# A two-helix minibinder on the helical face of a putative integrase N-terminal domain

## The surface and the starting interface

The binder covers a largely helical face of the target, a putative integrase N-terminal domain-containing protein from Legionellaceae. Most of that face is greasy, built from isoleucine, leucine, methionine and phenylalanine side chains. Polar groups interrupt it: asparagines, a glutamine and an arginine that a binder can pair with. A short loop carrying an exposed tryptophan adds a flat aromatic patch.

All structures and all statements about binding here were computed; nothing was measured, and whether any of these designs binds in reality is unknown.

Target sequence: MRKYSLRQTANRYLKTDNRGSFKNKKHRTFVIHKMIDDLFIIGNVPSCWNALKIAHIQQLVQYWQKQKIKPATIMRYMTVIRDFLNNITWLFTIFFKLLFK

Starting binder sequence: DEKIDRFLELFSAWLEAFRRAREAAERVMEEAIERIRELRRRAARSGDSEEARKEEERIIAEAVEKYKRVVAEYGKRYIKAEQALTDFLRSQ

The predicted pose of the binder on its target:
Amino acid sequence: MRKYSLRQTANRYLKTDNRGSFKNKKHRTFVIHKMIDDLFIIGNVPSCWNALKIAHIQQLVQYWQKQKIKPATIMRYMTVIRDFLNNITWLFTIFFKLLFK
Amino acid sequence: DEKIDRFLELFSAWLEAFRRAREAAERVMEEAIERIRELRRRAARSGDSEEARKEEERIIAEAVEKYKRVVAEYGKRYIKAEQALTDFLRSQ
Repeated sequence: MRKYSLRQTANRYLKTDNRGSFKNKKHRTFVIHKMIDDLFIIGNVPSCWNALKIAHIQQLVQYWQKQKIKPATIMRYMTVIRDFLNNITWLFTIFFKLLFK
Repeated sequence: DEKIDRFLELFSAWLEAFRRAREAAERVMEEAIERIRELRRRAARSGDSEEARKEEERIIAEAVEKYKRVVAEYGKRYIKAEQALTDFLRSQ
């Protein structure tokens, strides 16, 4: 159930994110789906995106290191993940717009 | 790997600033909602709808000001942490 909910919420955002090329969009989708799938494999899945903690990220990165994914690739994945989290949790985006306009 | 360790440190600071701001803002809203619920229960018993409406407006105004202060406080931390993480990622 959590996997379906996290994926459904992520897809809602990813469909509307048309920045860059079509390849860039497919890459973002691939990375976020991989994140969700691998968190399920690890067995430590947040109930929603707002419940994501550093422990989830640490375990994910450790899992990718054990799978021999190159550090540069892991960093590229984390760039996508950080951008995704920044946008899907729009509460901060609204606040910053209100504060710094 | 030093690069991964540094990334996790900066990401942790970024995520923590975000989480704390959200939790603090949610706490402000929850407190205001509970005060309004109590007020509405009292007003229903007494029938003092005009006085209750004025008090509800005061509660909302106070919550908005608390919310602005929470966002300003944690917003500065969030921007600093986000900038540090962005700068690190660009250097890689």

The starting binder was a 92-residue minibinder that met the target with two helices. On helix 1, Ile4 and Phe7 lay over the target's Pro71, Ile74, Met75 and Met78. Phe11, Trp14 and Leu15 continued toward Ile57, Arg82 and Ile54, and Arg22 reached Asn50. Helix 2 contributed Glu82, in a salt bridge with the target's Arg82, and Tyr67 and Tyr78, near Phe95 and Asn86. This design was the first reference.

## Helix 1 beside Asn50 and Trp90

The first round combined R22Y/E82D. In the reference, Arg22 on helix 1 hydrogen-bonded to the backbone of the target's Asn50 and touched Asn50 and Leu91. Glu82 on helix 2 held its salt bridge with the target's Arg82. Once the R22Y/E82D variant was considered, binding was expected to stay about level with the reference, which was kept. Tyr22 moved its contact to Trp90, and Asp82 preserved the salt bridge, probably because it carries the same negative charge as glutamate.

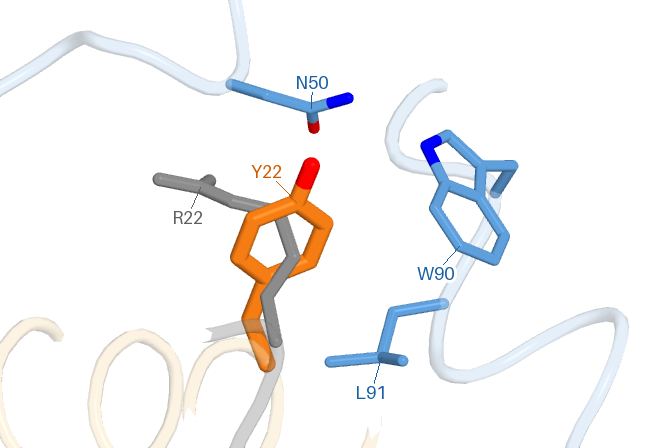
Close-up of R22Y beside the target's Asn50, Trp90 and Leu91, with the old side chain in gray, the new one in orange and the target's residues in blue. These views use one predicted model apiece and draw its polar contacts as dashes; some don't hold up in repeat predictions, and the text doesn't count them.

The next round tried R22H/A25L. Arg22 had the Asn50 contacts just described, and Ala25, one turn further along helix 1, rested against Phe95. Applied to this binder, R22H/A25L was predicted to yield a binder roughly equivalent to the reference, so neither edit was carried forward. His22 touched Asn50 and Trp90, while Leu25 only grazed Leu91. The binder's Arg19 picked up a hydrogen bond to the backbone of Asn50, which may have made up for the one Arg22 had supplied.

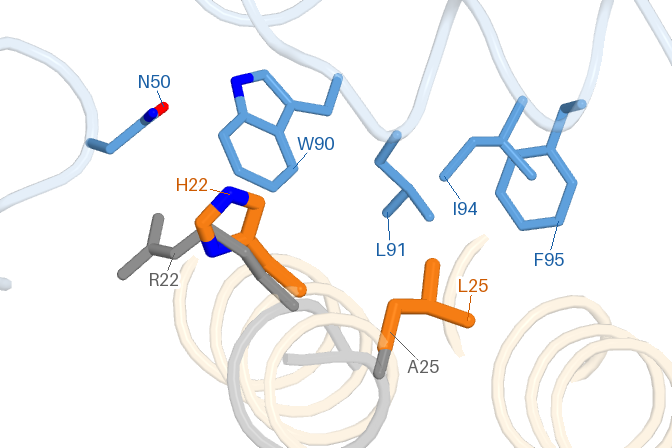
Close-up of R22H and A25L near the target's Asn50, Trp90, Leu91, Ile94 and Phe95.

## Helix 1 from Pro71 to Arg82

This round paired I4L/I33M. Ile4, near the start of helix 1, sat against the target's Pro71, Ile74 and Met75; Ile33, far along the same helix, had no lasting contact with the target. The predicted consequence of I4L/I33M was strengthened binding, and both edits entered the reference. Leu4 kept Pro71 and Ile74 and exchanged Met75 for Gln65, while Met33 still made no lasting contact. Elsewhere, Trp14 let go of Asn86 and Phe88 of Met75. The contacts do not explain the gain, nor do they show which edit mattered.

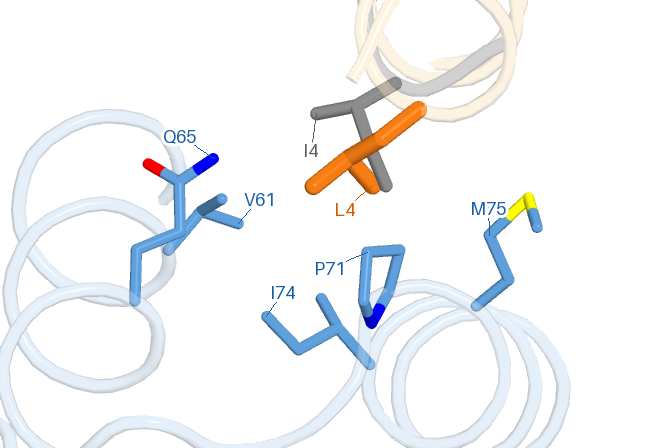
Close-up of I4L among the target's Val61, Gln65, Pro71, Ile74 and Met75.

F11Y was tested alone. Phe11, in the middle of the helix 1 contact face, covered the target's Ile57, Met78 and Arg82. With this edit, binding was expected to increase relative to the reference, and Tyr11 was carried forward. The ring kept all three neighbors, and its side chain gained hydrogen bonds to the backbone of Met78 and Arg82. The likely reason is the added hydroxyl, which lets an otherwise greasy contact satisfy polar backbone groups as well.

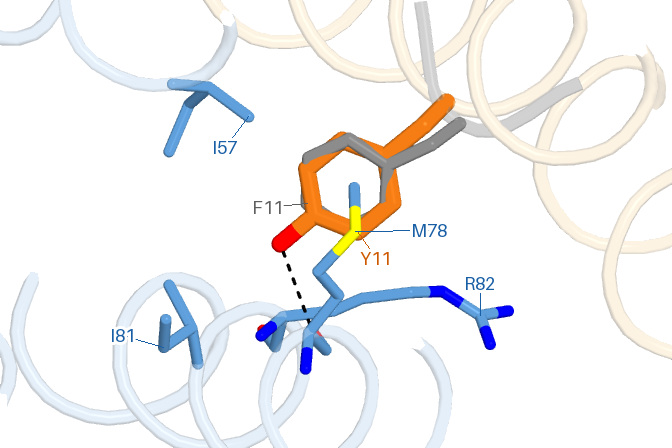
Close-up of F11Y at the target's Ile57, Met78, Ile81 and Arg82.

The following round took up F7L/Y11L. Phe7 lay on Met75 and Met78, one turn before Tyr11 with its newly gained hydrogen bonds. F7L/Y11L was predicted to give a far looser binder, and the reference stood. Leu7 retained both methionines, but Leu11 kept only Met78, losing Ile57, Arg82 and both hydrogen bonds. Leucine has neither a ring nor a polar group, which probably accounts for much of the loss, although the two edits were not separated.

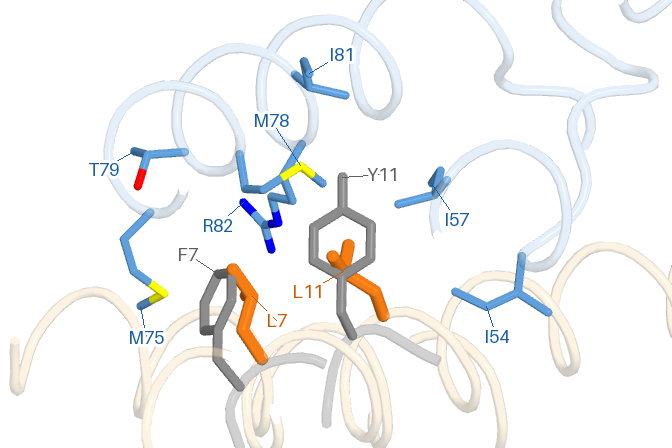
Close-up of F7L and Y11L with the target's Ile54, Ile57, Met75, Met78, Thr79, Ile81 and Arg82.

L8I/A72P came next. Leu8, on helix 1, pressed on Val61 and Met78, while Ala72, on helix 2, had no steady contact with the target. The predicted consequence was preserved binding, about equal to the reference, and the edits were left out. Ile8 made only light contact with the same two residues, and Pro72 made none that lasted. The weaker contact at position 8 apparently cost little, though the contacts do not say why.

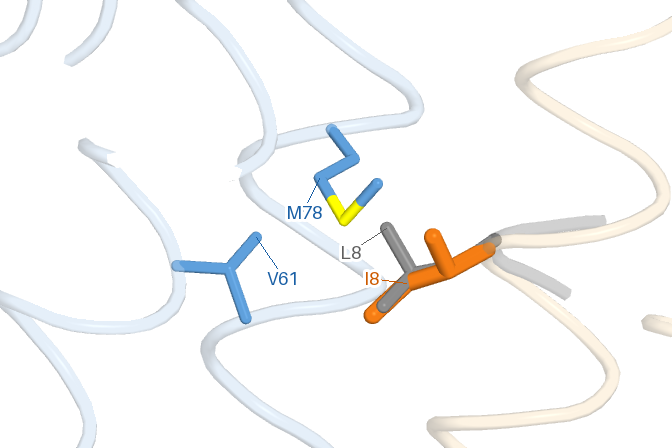
Close-up of L8I facing the target's Val61 and Met78.

## Helix 2 over the phenylalanine-rich end

Y67H was a single edit on helix 2, where Tyr67 sat against the target's Ile94 and Leu98. Binding was expected to remain about level with the reference, and Tyr67 stayed. His67 turned to Phe92, Phe95 and Phe96 and hydrogen-bonded to the backbone of Phe92. Histidine is also a polar aromatic, which may be why it could replace tyrosine here.

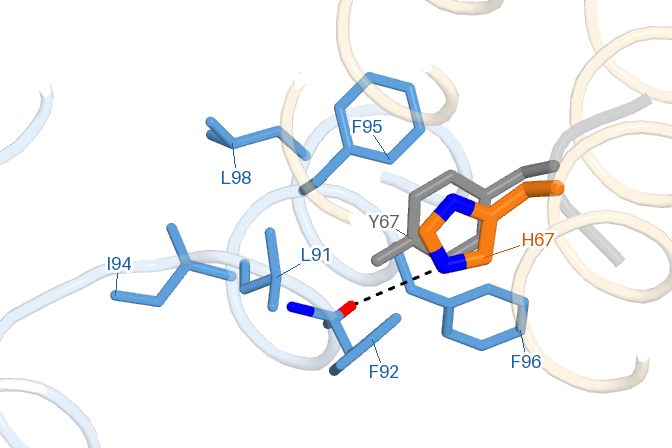
Close-up of Y67H among the target's Leu91, Phe92, Ile94, Phe95, Phe96 and Leu98.

## The N-terminal end and the middle of helix 1

D1L/K3L changed the binder's first residues. Asp1, in the loop before helix 1, rested on Pro71, and Lys3 lightly touched Met75. The pair was predicted to yield a looser binder than the reference, and it was not kept. Leu1 merely skimmed Gln65, and Leu3 had no steady contact. The lost contact with Pro71 is a plausible contributor, but the two edits cannot be told apart.

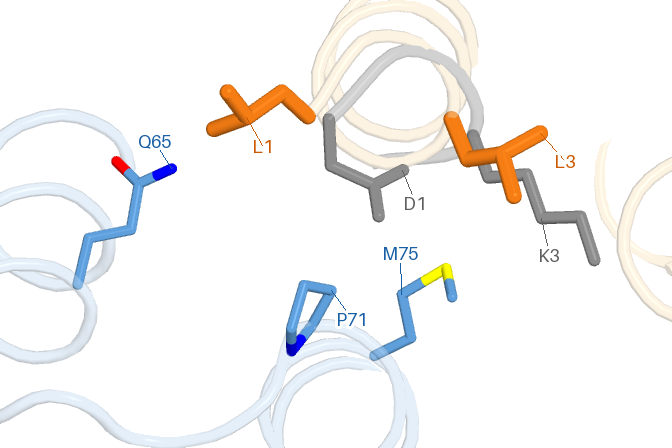
Close-up of D1L and K3L near the target's Gln65, Pro71 and Met75.

The next round joined four edits, Y11F/W14Y/R22Y/Y67R. In the reference, Tyr11 had its ring contacts and backbone hydrogen bonds, Trp14 covered Arg82 and Leu85, Arg22 held Asn50, and Tyr67 lay on Ile94 and Leu98. The expected consequence was weakened binding, so all four were dropped. Phe11 kept its neighbors without the hydrogen bonds. Tyr14 touched Arg82 and Asn86, with hydrogen bonds to Asn86 and to the backbone of Arg82, and Tyr22 still touched Asn50. Arg67 had no lasting contact, perhaps because a charged side chain suits that greasy end poorly. How the loss divides among the four is unknown.

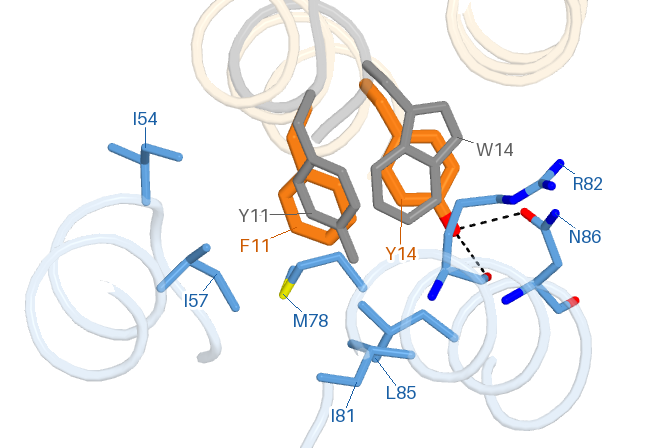
Close-up of Y11F and W14Y with the target's Ile54, Ile57, Met78, Ile81, Arg82, Leu85 and Asn86.

L4S/L15Y followed. Leu4 sat on Gln65, Pro71 and Ile74, and Leu15, further along helix 1, on Lys53 and Ile54. Binding was expected to decrease relative to the reference, which was retained. The binder settled somewhat differently on the target. Tyr15 gained a broad set of contacts, from Leu52 to Ile57 and on to Leu85, plus a hydrogen bond to the backbone of Leu52. Ser4 only grazed Gln65 and Pro71, and Asp1 lost Pro71. Serine is small and polar, so poorer cover of the greasy patch near Pro71 is a likely factor, though the edits came together.

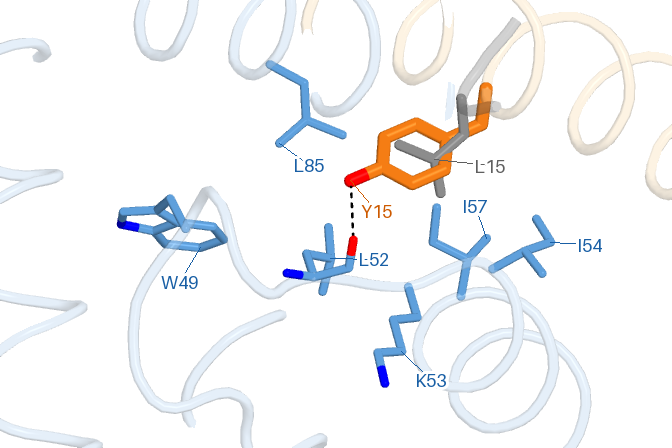
Close-up of L15Y at the target's Trp49, Leu52, Lys53, Ile54, Ile57 and Leu85.

## Edits spread across both helices

K3R/R22Q/V71F/G75A touched both helices. Lys3 lightly met Met75, Arg22 held Asn50, and on helix 2 Val71 sat on Phe95 while Gly75 just reached it. Together these edits were predicted to yield a binder about equivalent to the reference, and none was adopted. The binder shifted on the target. Arg3 now lay firmly on Met75, Gln22 touched and hydrogen-bonded to Asn50, Phe71 moved to Trp90, and Ala75 made no steady contact. Gln22 is polar like the arginine it replaced, which probably helped it keep Asn50.

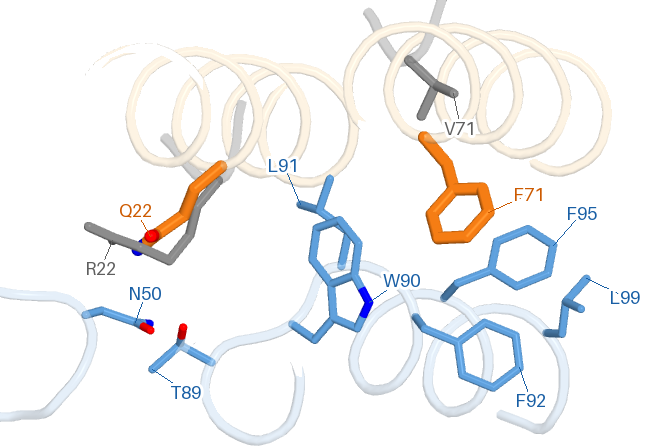
Close-up of R22Q and V71F near the target's Asn50, Thr89, Trp90, Leu91, Phe92, Phe95 and Leu99.

The next round made four edits, L8Y/S12L/F18R/F88V. On helix 1, Leu8 covered Val61 and Met78, Ser12 touched Ile54, and Phe18 lay on Leu85 and Thr89 of the target. On helix 2, Phe88 just grazed Met75. The predicted consequence was strengthened binding, and all four joined the reference. The binder shifted again. Tyr8 spanned Gln58 and Val61, Leu12 met Gln58, Arg18 skirted the region around Trp90, and Val88 had no lasting contact. Leu4 also regained Met75, and Leu15 reached Ile57. Leucine at 12 offers more greasy surface than serine, a possible contributor, but the gain belongs to the group.

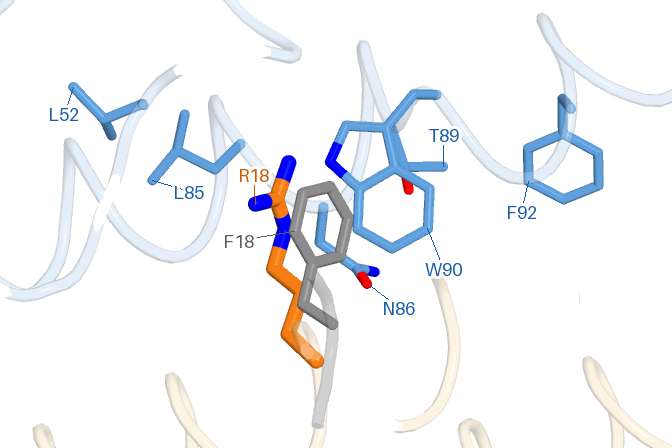
Close-up of F18R with the target's Leu52, Leu85, Asn86, Thr89, Trp90 and Phe92.

R22I/I60N was then tested. Arg22 hydrogen-bonded to the backbone of Asn50 and touched Asn50 and Trp90; Ile60, on helix 2, had no steady contact. Binding was expected to increase relative to the reference, and both edits were carried forward. Ile22 lay on Asn50 and Thr89, giving up the hydrogen bond, and Asn60 lightly touched Leu99. Nearby, Leu12 gained Ile54 and Ile57, and Arg18 gained a hydrogen bond to the backbone of Trp49. That new bond may offset the lost one, but the edits were not isolated.

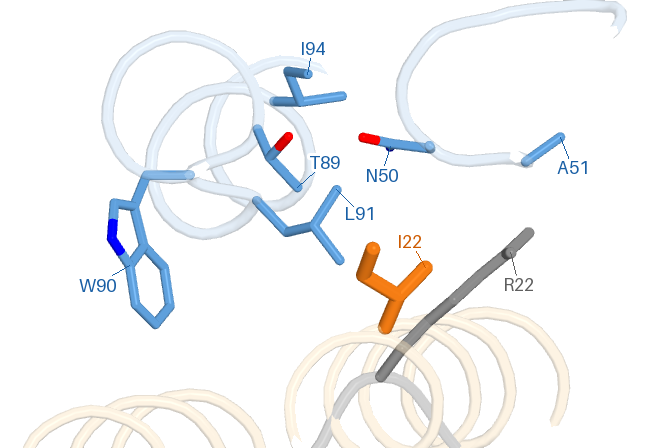
Close-up of R22I beside the target's Asn50, Ala51, Thr89, Trp90, Leu91 and Ile94.

## The far end of helix 1 and the face of helix 2

A32G altered a helix 1 position where Ala32 had no steady target contact. It was predicted to give a binder equivalent, within a small margin, to the reference, and Ala32 remained. Gly32 faintly touched Phe100, and Tyr67 lost its contact with Phe92. So small a change at the edge of the interface would be expected to matter little.

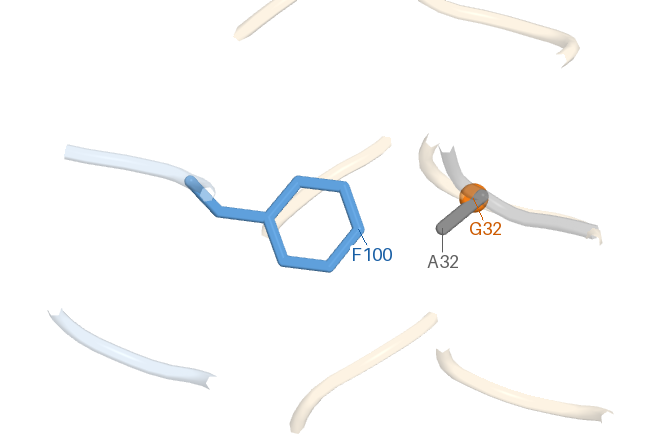
Close-up of A32G by the target's Phe100.

Y67H was then tried again, on the updated reference. Tyr67 now touched Phe92 and Phe95 and hydrogen-bonded to the backbone of Leu91 and Phe92. The predicted consequence was once more roughly preserved binding, and tyrosine stayed. His67 lay on Leu91 and Phe95 without those hydrogen bonds. The aromatic contact may be what matters most here, since it persisted.

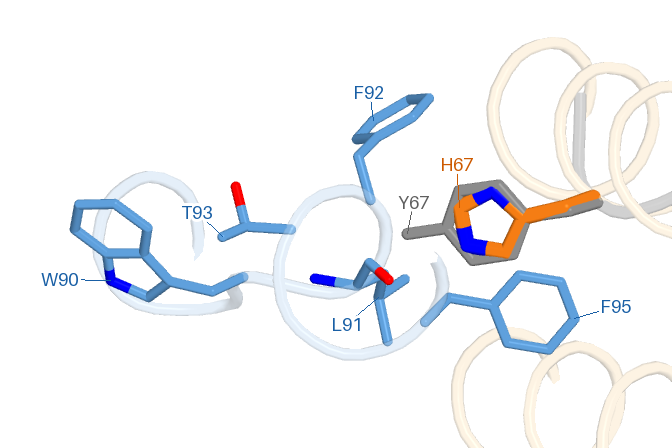
Close-up of Y67H with the target's Trp90, Leu91, Phe92, Thr93 and Phe95.

V64H/L85V changed two helix 2 positions. Val64 lightly touched Phe95, and the binder's Leu85 lay on the target's Arg82. Binding was expected to decrease relative to the reference, which was kept. His64 lost its contact, while Val85 held on to Arg82. Asp1 let go of Pro71, Leu4 of Ile74, and Tyr74 of its hydrogen bond to Asn86. New hydrogen bonds from Tyr78 to Asn86 and from the backbone of Glu82 to Arg82 evidently did not compensate. The contacts do not reveal which edit was responsible.

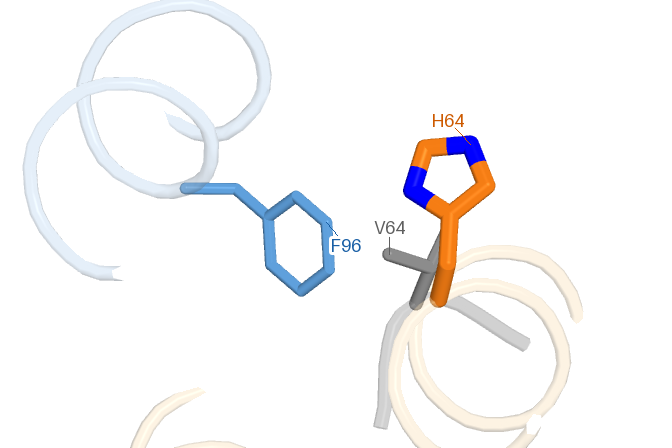
Close-up of V64H near the target's Phe96, with the old binder laid onto the new pose.

## Trp14 beside Arg82 and Leu85

W14Y was made alone. Trp14, in the middle of helix 1, covered the target's Arg82 and Leu85. Applied to this binder, W14Y was predicted to yield a far looser binder, and tryptophan stayed. Tyr14 touched Arg82 and Asn86 and hydrogen-bonded to Asn86, but lost Leu85, and Leu12 lost Ile57 and Gln58. Tyrosine is smaller than tryptophan, so the likely reason is lost greasy cover that one hydrogen bond did not repay.

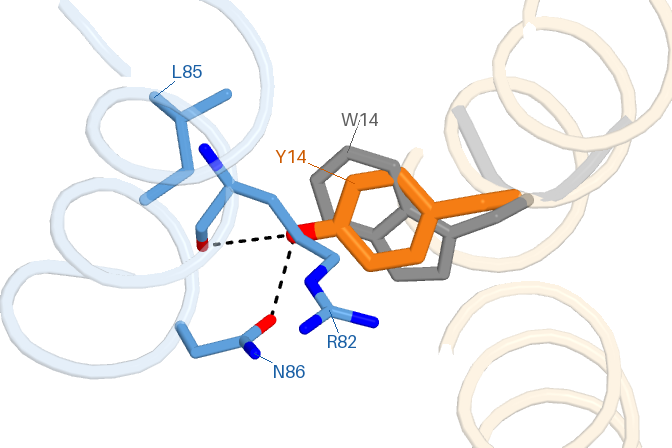
Close-up of W14Y at the target's Arg82, Leu85 and Asn86.

## The best design and what this target wants

The reference after W14Y was the best design overall, carrying I4L/L8Y/F11Y/S12L/F18R/R22I/I33M/I60N/F88V. It is expected to bind far more strongly than the starting binder.

Best binder sequence: DEKLDRFYELYLAWLEARRRAIEAAERVMEEAMERIRELRRRAARSGDSEEARKEEERINAEAVEKYKRVVAEYGKRYIKAEQALTDVLRSQ

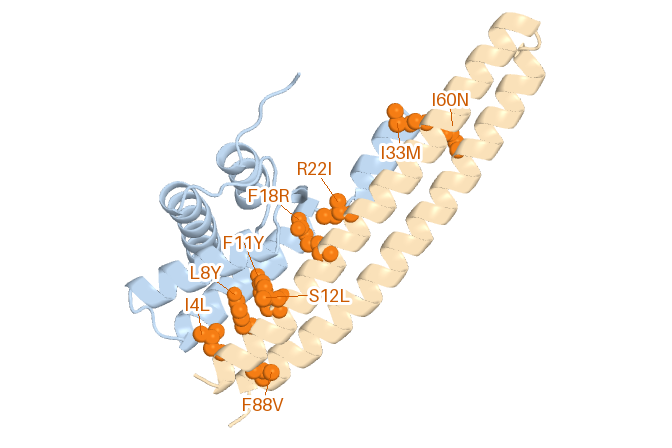
The whole complex, with the target in pale blue, the binder in pale orange and the side chains that differ from the start as orange spheres.

The predictions favor a binder whose first helix carries most of the interface. The clearest lessons come from single edits. Position 14 wants tryptophan, broad enough to cover Arg82 and Leu85; tyrosine fell far short despite its hydrogen bond. Position 11 wants tyrosine, whose ring covers Ile57, Met78 and Arg82 while its side chain bonds to the backbone. Position 67 accepts tyrosine or histidine, and arginine appeared there only in a weaker group.

Other lessons rest on combined edits and stay tentative. Leucine at position 4 suits the greasy patch around Pro71 and Ile74, and serine there is best avoided. Leucine at 12 and tyrosine at 8 belong to a favorable group. Position 22 tolerated several side chains, with isoleucine in the best design. At the N-terminus, Asp1 and Lys3 look safer than a pair of leucines. On helix 2, an acidic residue at 82 keeps the salt bridge with the target's Arg82, and Val64 and Leu85 are best left together.

The general pattern is to cover the greasy face with large, well-fitted side chains, and to add polar groups where they can bond without giving up that cover.